The starting design was a 63-residue minibinder with three helices, sitting against a DUF4382 domain-containing protein from unclassified Gemmatimonadota. All structures and outcomes here came from computational prediction, not measurement, so real binding may differ.

Target: MRYVTRYLPLFALALIAACGDSLGLSASFANKVDTVSIYALSKTPVATPSGYYMAQGIVVRTDGFIPFDFAFDIDSTGRGLLLPTGPLKLGRLSGLQISAVPFDSIRIAPTGRYQLDSAVVVDSNTVAIAQSRPVTCPNGLPGAYYAKLHVVSIDTTSAPTGRHLKMEILDDTNCGFRGLQIGLPRS

Starting binder: QYEYNKYDYEEMIEYFKKYAKDDGELKELKKYFESLLKSGMSLLGAYFQVMDYVMMRKKADEQ

A model of the two together, with the target as the first chain:
């Protein structure tokens, strides 16, 4: 009875397709810093992208078919908020944390201390680290994606031209890797 | 306060049909989706988990 699992075909196929180097995942994607803008969830047209999908390293609309791991908003007092999935009512799955370490000096994402239940208040020059929702990596094992970000500016003027955050982000799109330096991560 | 993805269950199933490689994958995507819902995951949360798999598989196929 130990050999019968309902999930083996899907995960076994993923495991076979993801068969790489012996004991660990090999990184396939070199890390780079991108500069992106994301719009506030509130008081902007629904077509404006407010979410970030870490598995693909892209900004996404929150009214579309593409997943996201965190979003941006501006509260009623004018503060910028980065919102993990908990406060977005998508489950306590992704997380964010403020970093006192300068953006360029962050080498590896921490394994803990992510805020799952609350927004992170951000300003110009805030540095933060993001952990995605849990995913199944190509080797069939649970993992997550990790990123570091630096808030360049927040425009609090009215839509459609305002209400956005500009940030530099290094998103490690290698599933399960925590390396946050430019180039191919080792782990 | 926020207006997120408004797709209902049936629209999510139609999206799986659109992007599944074949009927075999569609069956597995539906099975995975239902198991996540049974475990207590929200509708949109479960949808995201299935789409993570779809997007990863599509990216691998394009290489």
């Amino acid at each position: 009875m130990r050999y019968v699992t309902r999930y083996l075909p899907l995960f076994a196929l993923a495991l076979i397709a993801a068969c790489g180097d012996s004991l660990g995942l090999s990184a396939s994607f070199a890390n780079k810093v991108d500069t992106v803008s994301i719009y506030a969830l509130s008081k902007t047209p629904v077509a404006t992208p407010s979410g970030y999908y870490m598995a693909q390293g892209i900004v996404v609309r929150t009214d579309g078919f593409i997943p996201f791991d965190f979003a941006f908003d501006i509260d009623s007092t004018g503060r910028g908020l980065l919102l993990p999935t908990g406060p977005l009512k998508l489950g306590r799955l992704s997380g964010l944390q403020i970093s006192a370490v300068p953006f360029d000096s962050i080498r590896i994402a921490p394994t803990g201390r992510y805020q799952l239940d609350s927004a992170v208040v951000v300003d110009s020059n805030t540095v933060a680290i993001a952990q995605s929702r849990p995913v199944t990596c190509p080797n069939g094992l649970p993992g997550a994606y990790y990123a570091k970000l630096h808030v360049v500016s927040i425009d609090t003027t009215s839509a459609p031209t305002g209400r956005h955050l500009k940030m530099e982000i290094l998103d490690d799109t290698n599933c399960g890797f925590r390396g946050l330096q430019i180039g191919l991560p080792r782990s | 306060q926020y207006e997120y993805n408004k797709y209902d269950y049936e629209e999510m199933i139609e999206y799986f049909k659109k992007y599944a490689k074949d009927d075999g994958e569609l069956k597995e995507l539906k099975k995975y989706f239902e198991s996540l819902l049974k475990s207590g995951m929200s509708l949109l949360g479960a949808y995201f988990q299935v789409m993570d798999y779809v997007m990863m598989r599509k990216k691998a196929d394009e290489q």

The binder's N-terminal loop ran along target T62 and G64, with N5 hydrogen bonding to both. Binder Y7, Y15 and Y47 gathered around target F65. On helix 3, L44 met target L90, F48 lay against target P67, F68 and R133, and D52 made a hydrogen bond to target Y53 and a salt bridge to R133. Each candidate carried swaps in the binder and was compared with the reference, meaning the best design up to that point.

With E3V/L44D/F48A, predicted affinity fell sharply, and no reliable pose emerged. Binder E3 had no steady contact to lose, so the likelier causes were a charge placed beside target L90 and the removal of the ring that had covered target P67 and F68.

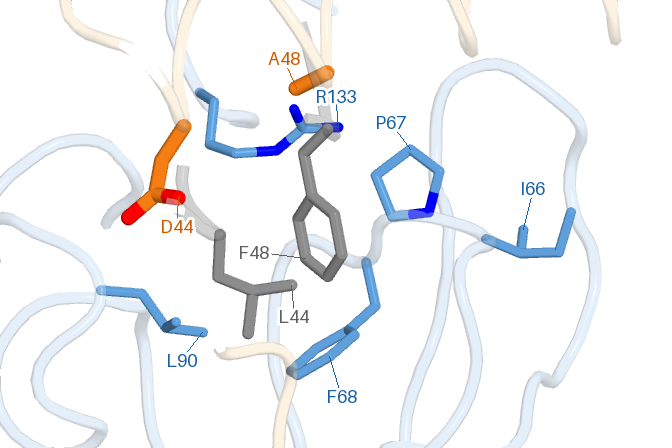
F48A and L44D near target P67, F68, L90 and R133, with old side chains in gray, new ones in orange and target residues in blue. The close-ups each come from a single predicted structure, whose polar contacts are dashed; the text follows the consensus of the predictions, so the two can differ.

Y7F/Y15F/D52L also ranked far lower and could not be placed with confidence. The tyrosine swaps kept the rings that had touched target F65, whereas leucine could replace neither the hydrogen bond to target Y53 nor the salt bridge to R133. That made D52L the main suspect, though it was never tested alone.

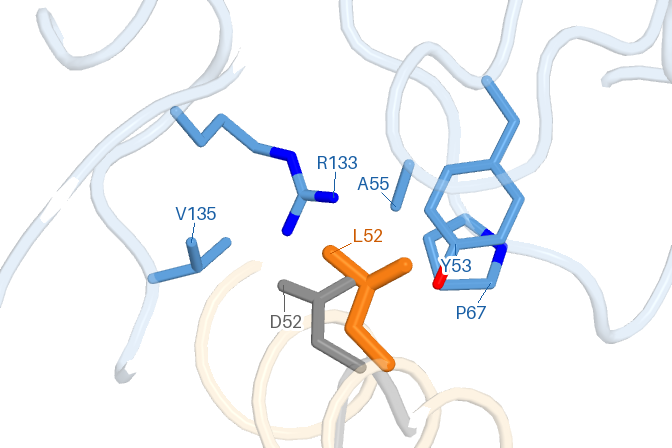
D52L near target Y53 and R133, with the variant laid onto the earlier design's pose.

N5S/L44Y/F48Y was a much poorer predicted binder. Serine lost the hydrogen bonds that binder N5 had made with target T62 and G64, and Y44 only grazed target L90. Binder Y48 still covered target P67 and F68 and now reached L90, but left R133. The loosened loop and weaker packing at position 44 plausibly both contributed.

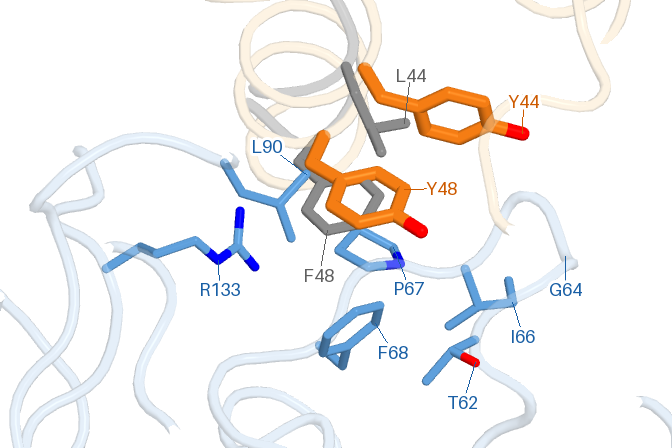
F48Y and L44Y near target P67, F68, L90 and R133.

E3D/S35D/Y47M left computed binding about level. Positions 3 and 35 had no lasting target contact before or after. Methionine kept the packing against target F65 but gave up the tyrosine's hydrogen bond to its backbone, suggesting that this bond was dispensable. The starting design remained the reference.

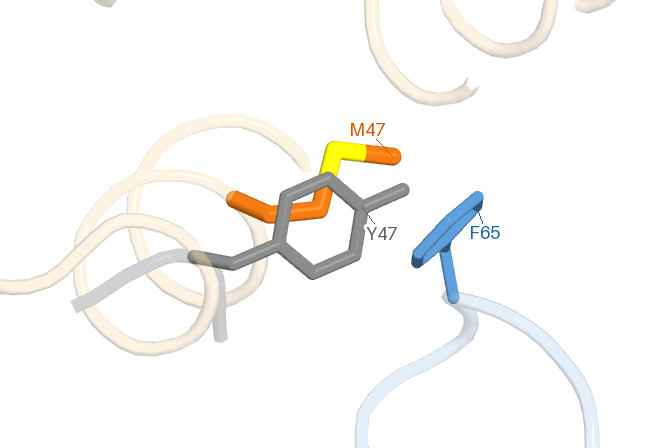
Y47M beside target F65.

For S42P/Y47F/K59R, predicted affinity rose sharply. Binder S42 had hardly reached target L90, but the proline ring nestled against K89, L90 and G91, and may also have stiffened the binder's loop. F47 held onto target F65 without a hydroxyl. R59 kept the lysine's contact with target F29 and added a hydrogen bond to the backbone of target A55. Nearby, binder M41 picked up target L93. The gain could not be divided among the swaps, and all three went into the new reference.

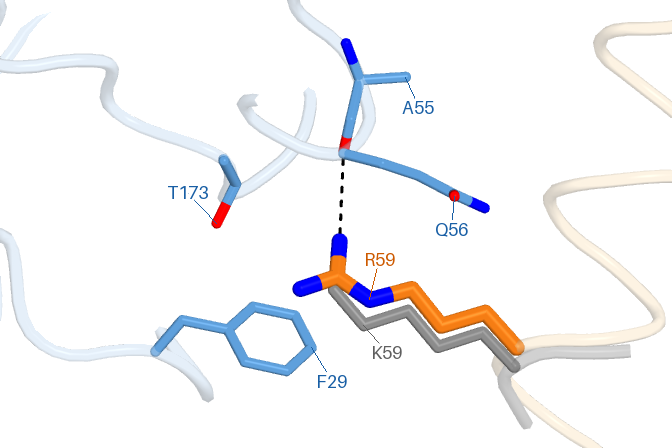
K59R near target F29, A55, Q56 and T173.

The predicted effect of Y15I/P42A/D52K was strongly negative, with no dependable pose. Alanine removed the proline ring from the target's K89 to G91 loop, and isoleucine replaced an aromatic partner of target F65. Lysine put a positive charge where aspartate had paired with target R133, so repulsion was a reasonable guess.

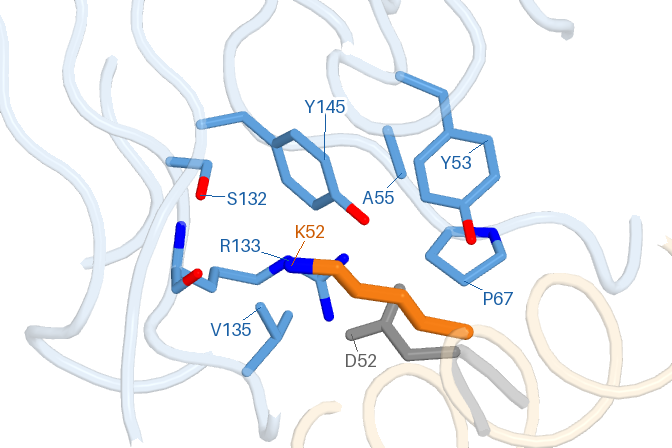
D52K near target Y53 and R133, with the variant laid onto the earlier design's pose.

Computed binding went down with Y15W/M51D/M56Y. Tryptophan still touched target F65, and Y56 spread beyond the methionine's contact with target P138 to T136, C137 and G140. However, D51 kept only target P67, where methionine had also reached F65, and binder N5 lost its backbone bond to target T62. Broader contact at the edge apparently did not make up for those losses.

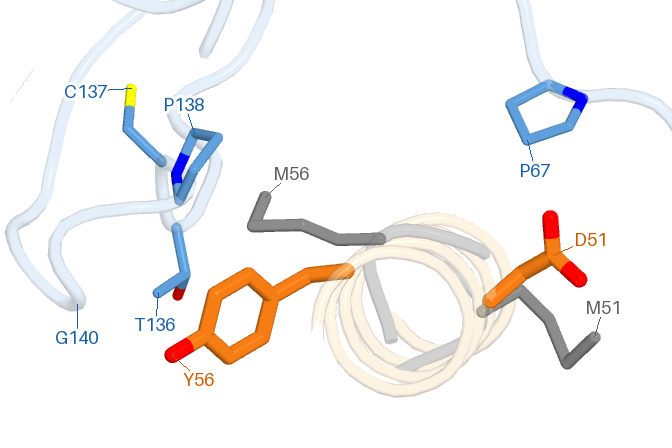
M56Y and M51D near target P67, T136 and P138, with the old binder laid onto the new pose.

N5D/F47Y/R59Y ranked lower, and the binder shifted on the target. D5 lost the asparagine's contacts with target T62, D63 and G64, perhaps in part because it brought a negative charge next to D63. Y59 traded target F29 and the A55 backbone bond for P138, while Y47 stayed on target F65. The shift may have come from releasing both ends of the interface at once.

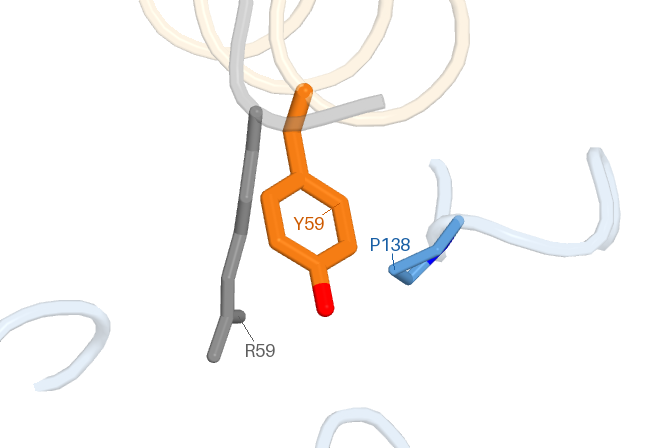
R59Y beside target P138, with the old binder laid onto the new pose.

E3Q/Q63L made no appreciable difference to predicted affinity. Q3 kept the glutamate's packing against target V46 and gained a backbone hydrogen bond to T62. Binder Q63 had only brushed target F29, and leucine made no lasting contact. Neither swap was kept.

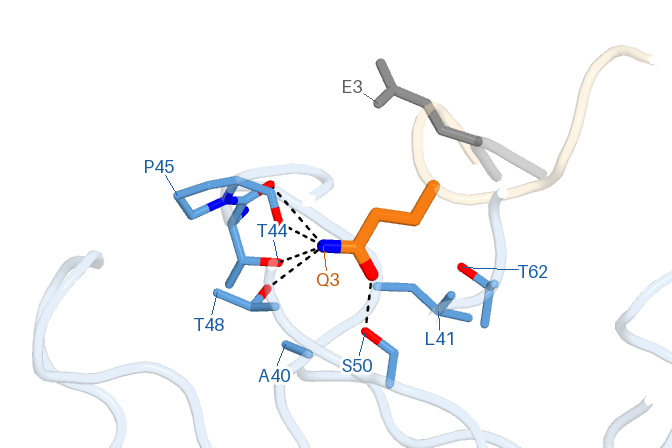
E3Q near target L41, T44, P45 and T62.

Y15W/P42Q/F48I sent computed binding steeply down, and the pose became uncertain. The candidate enlarged a neighbor of target F65, removed the proline from beside target L90, and put a shorter, branched side chain where F48 had spanned target P67, F68 and L90. Any of these could have disturbed the fit.

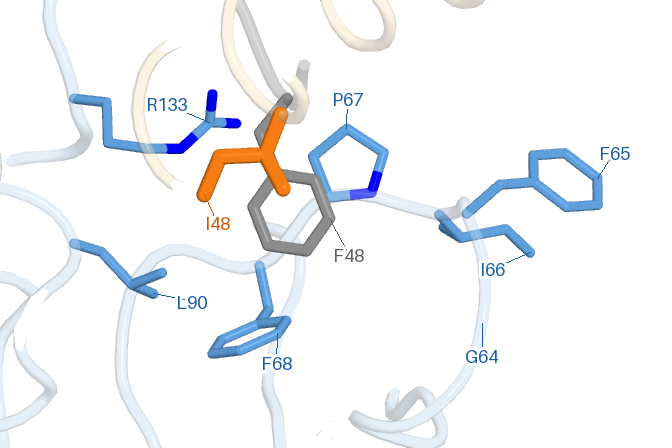
F48I near target P67, F68, L90 and R133.

Y15V/F48Q was a better predicted binder. Valine still reached target F65 despite its small size. Glutamine preserved the phenylalanine's packing against target P67, F68 and L90 and added hydrogen bonds to the F68 backbone and to R133, which suggested that a long polar side chain suited this partly polar site. Binder D52 lost its salt bridge but still lay against target R133. This pair of swaps was carried into the new reference.

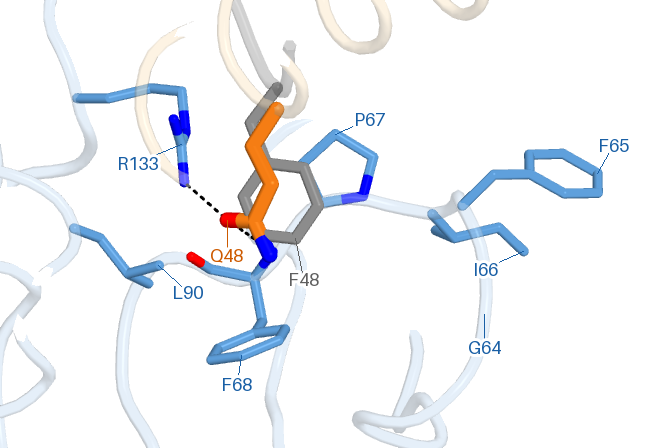
F48Q near target P67, F68, L90 and R133.

With Y2V/F47M/D52N, the predicted effect was neutral. Valine settled against target L41, which the tyrosine had only skimmed in the reference, and methionine again served at target F65. N52 kept the hydrogen bond to target Y53 and the contact with R133, so a negative charge seemed unnecessary there.

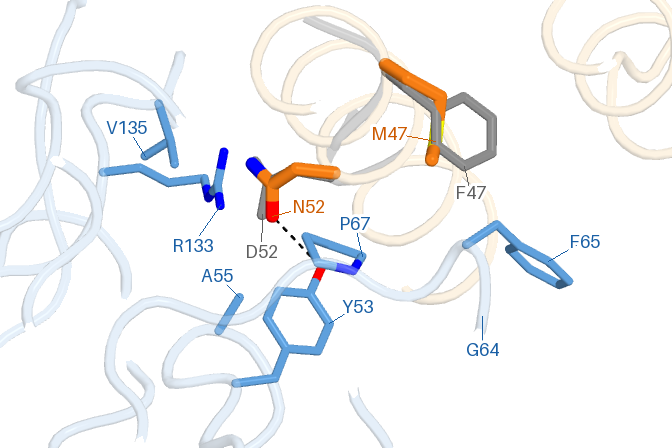
D52N and F47M near target Y53, F65, P67 and R133.

Y4F/D52E/M56L ranked about the same as the reference. F4 lost the tyrosine's hydrogen bond to the target L88 backbone but added packing against L41 and L90. E52 kept the bond to target Y53 and restored the R133 salt bridge, though it came close to the like-charged target D69. L56 gave up the methionine's contact with target V135 and found little in return. Gains and losses may have canceled.

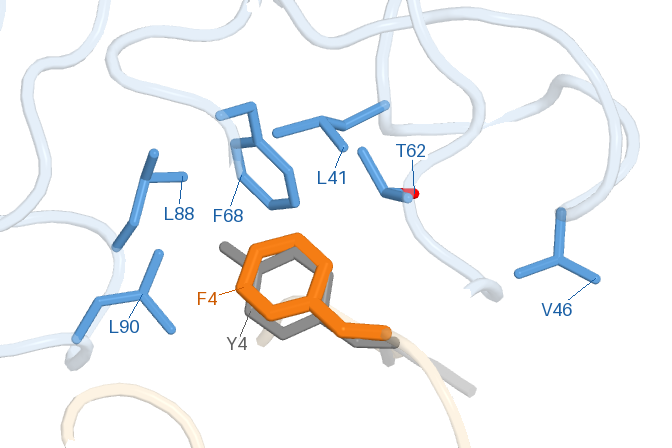
Y4F near target L41, T62, F68, L88 and L90.

Predicted affinity rose with Y4L/M55D/M56E. D55 turned the methionine's packing against target Y53 into a hydrogen bond, and E56 left target V135 to pack against and hydrogen bond with Y145. Tyrosine hydroxyls are good partners for carboxylates, which offered a likely explanation. L4 kept only target T62, losing F68 and L88, so its contacts did not explain the gain. All three swaps entered the new reference.

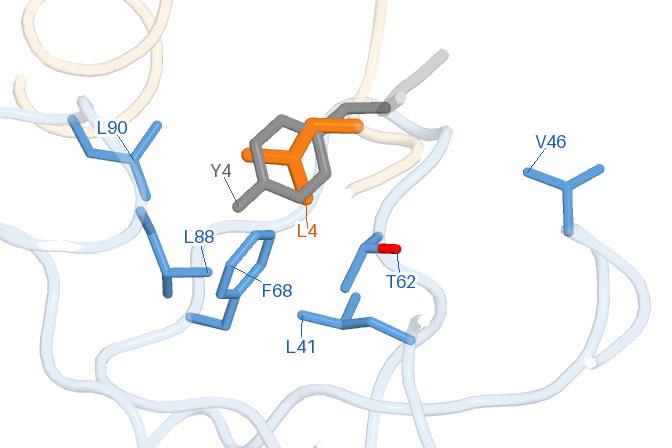
Y4L near target T62, F68 and L88.

N5K/M41R/E56D ranked far lower and yielded no trustworthy pose. Lysine replaced the asparagine that had bonded along target T62 to G64, and arginine put a charge where methionine had met target L93. Aspartate may also have been too short to reach target Y145 as glutamate had.

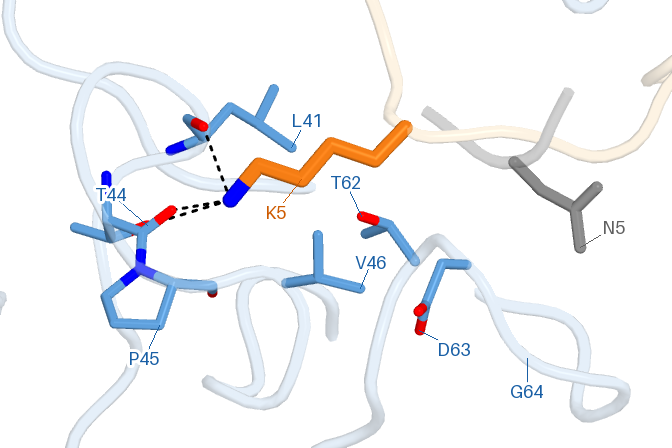
N5K near target T62, D63 and G64.

Computed binding held steady for E3P/Y7I/D52S. Proline kept the backbone bond to target T62 and added packing against L41 and V46, while I7 met target F65 more firmly than tyrosine had. S52 lost the bond to target Y53 and scarcely touched R133 or V135. Binder D55 still engaged target Y53, which may have softened that loss. The reference was unchanged.

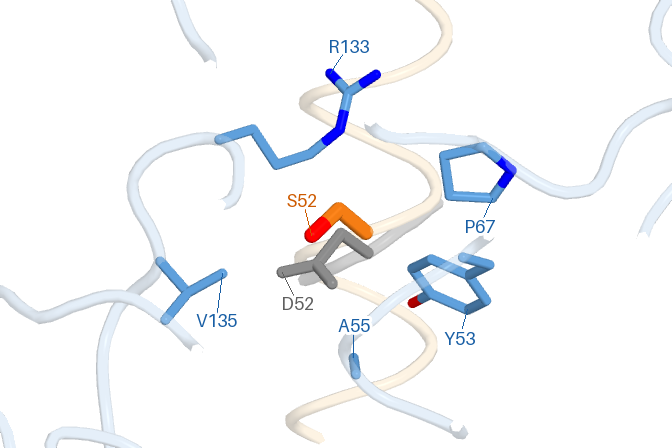
D52S near target Y53, P67, R133 and V135.

N5L/L44N had a strongly negative predicted effect. L5 kept the backbone bond to target T62 but lost the asparagine's interactions with D63 and G64, and N44 made only a glancing contact with target L90. Farther away, binder E56 stopped packing against target Y145. A new salt bridge from binder K6 to target D63 evidently did not compensate.

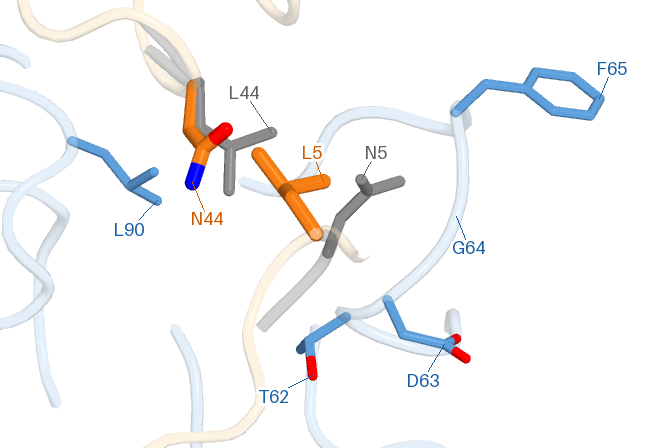
N5L and L44N near target T62, D63, G64 and L90.

The best design overall combined S42P/Y47F/K59R, Y15V/F48Q and Y4L/M55D/M56E. It was a far better predicted binder than the start, and its interface was modeled with confidence.

Final binder: QYELNKYDYEEMIEVFKKYAKDDGELKELKKYFESLLKSGMPLLGAFQQVMDYVDERKRADEQ

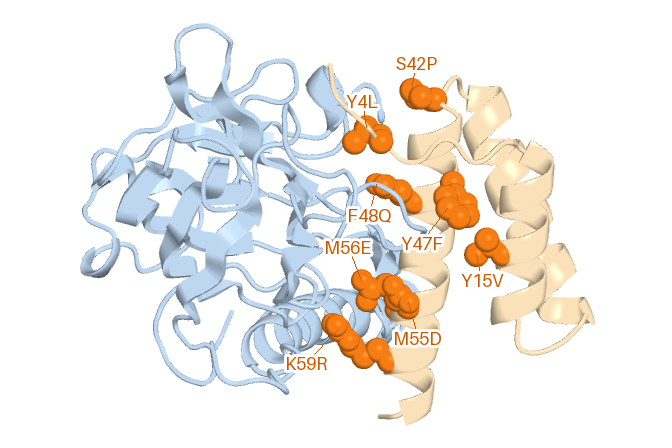
The whole final complex, with the target in pale blue, the binder in pale orange and side chains that differ from the start as orange spheres.

For this target, the predictions favored asparagine at binder position 5 to hydrogen bond along target T62 to G64, and proline at 42 with leucine at 44 to hold the loop around target L90. Every candidate that replaced N5, P42 or L44 ranked lower, although always alongside other swaps. Target F65 and P67 were best met with nonpolar side chains: phenylalanine or methionine at binder 47, methionine at 51 and valine at 15. The contacts did not explain why valine fared well at 15 when candidates with isoleucine did not.

Along the rest of helix 3, the predictions leaned toward hydrogen bonding: glutamine at binder 48 and 49 for target R133, aspartate at 55 for target Y53, glutamate at 56 for target Y145, and arginine at 59 for target F29 and the A55 backbone. Binder position 52 accepted aspartate, asparagine, glutamate or serine, and position 3 was also fairly tolerant. The choices to avoid, judging from these combined swaps, were leucine or lysine at binder 52, alanine, isoleucine or tyrosine at 48, polar residues or tyrosine at 44, and charges at the nonpolar contacts made by 41 and 51.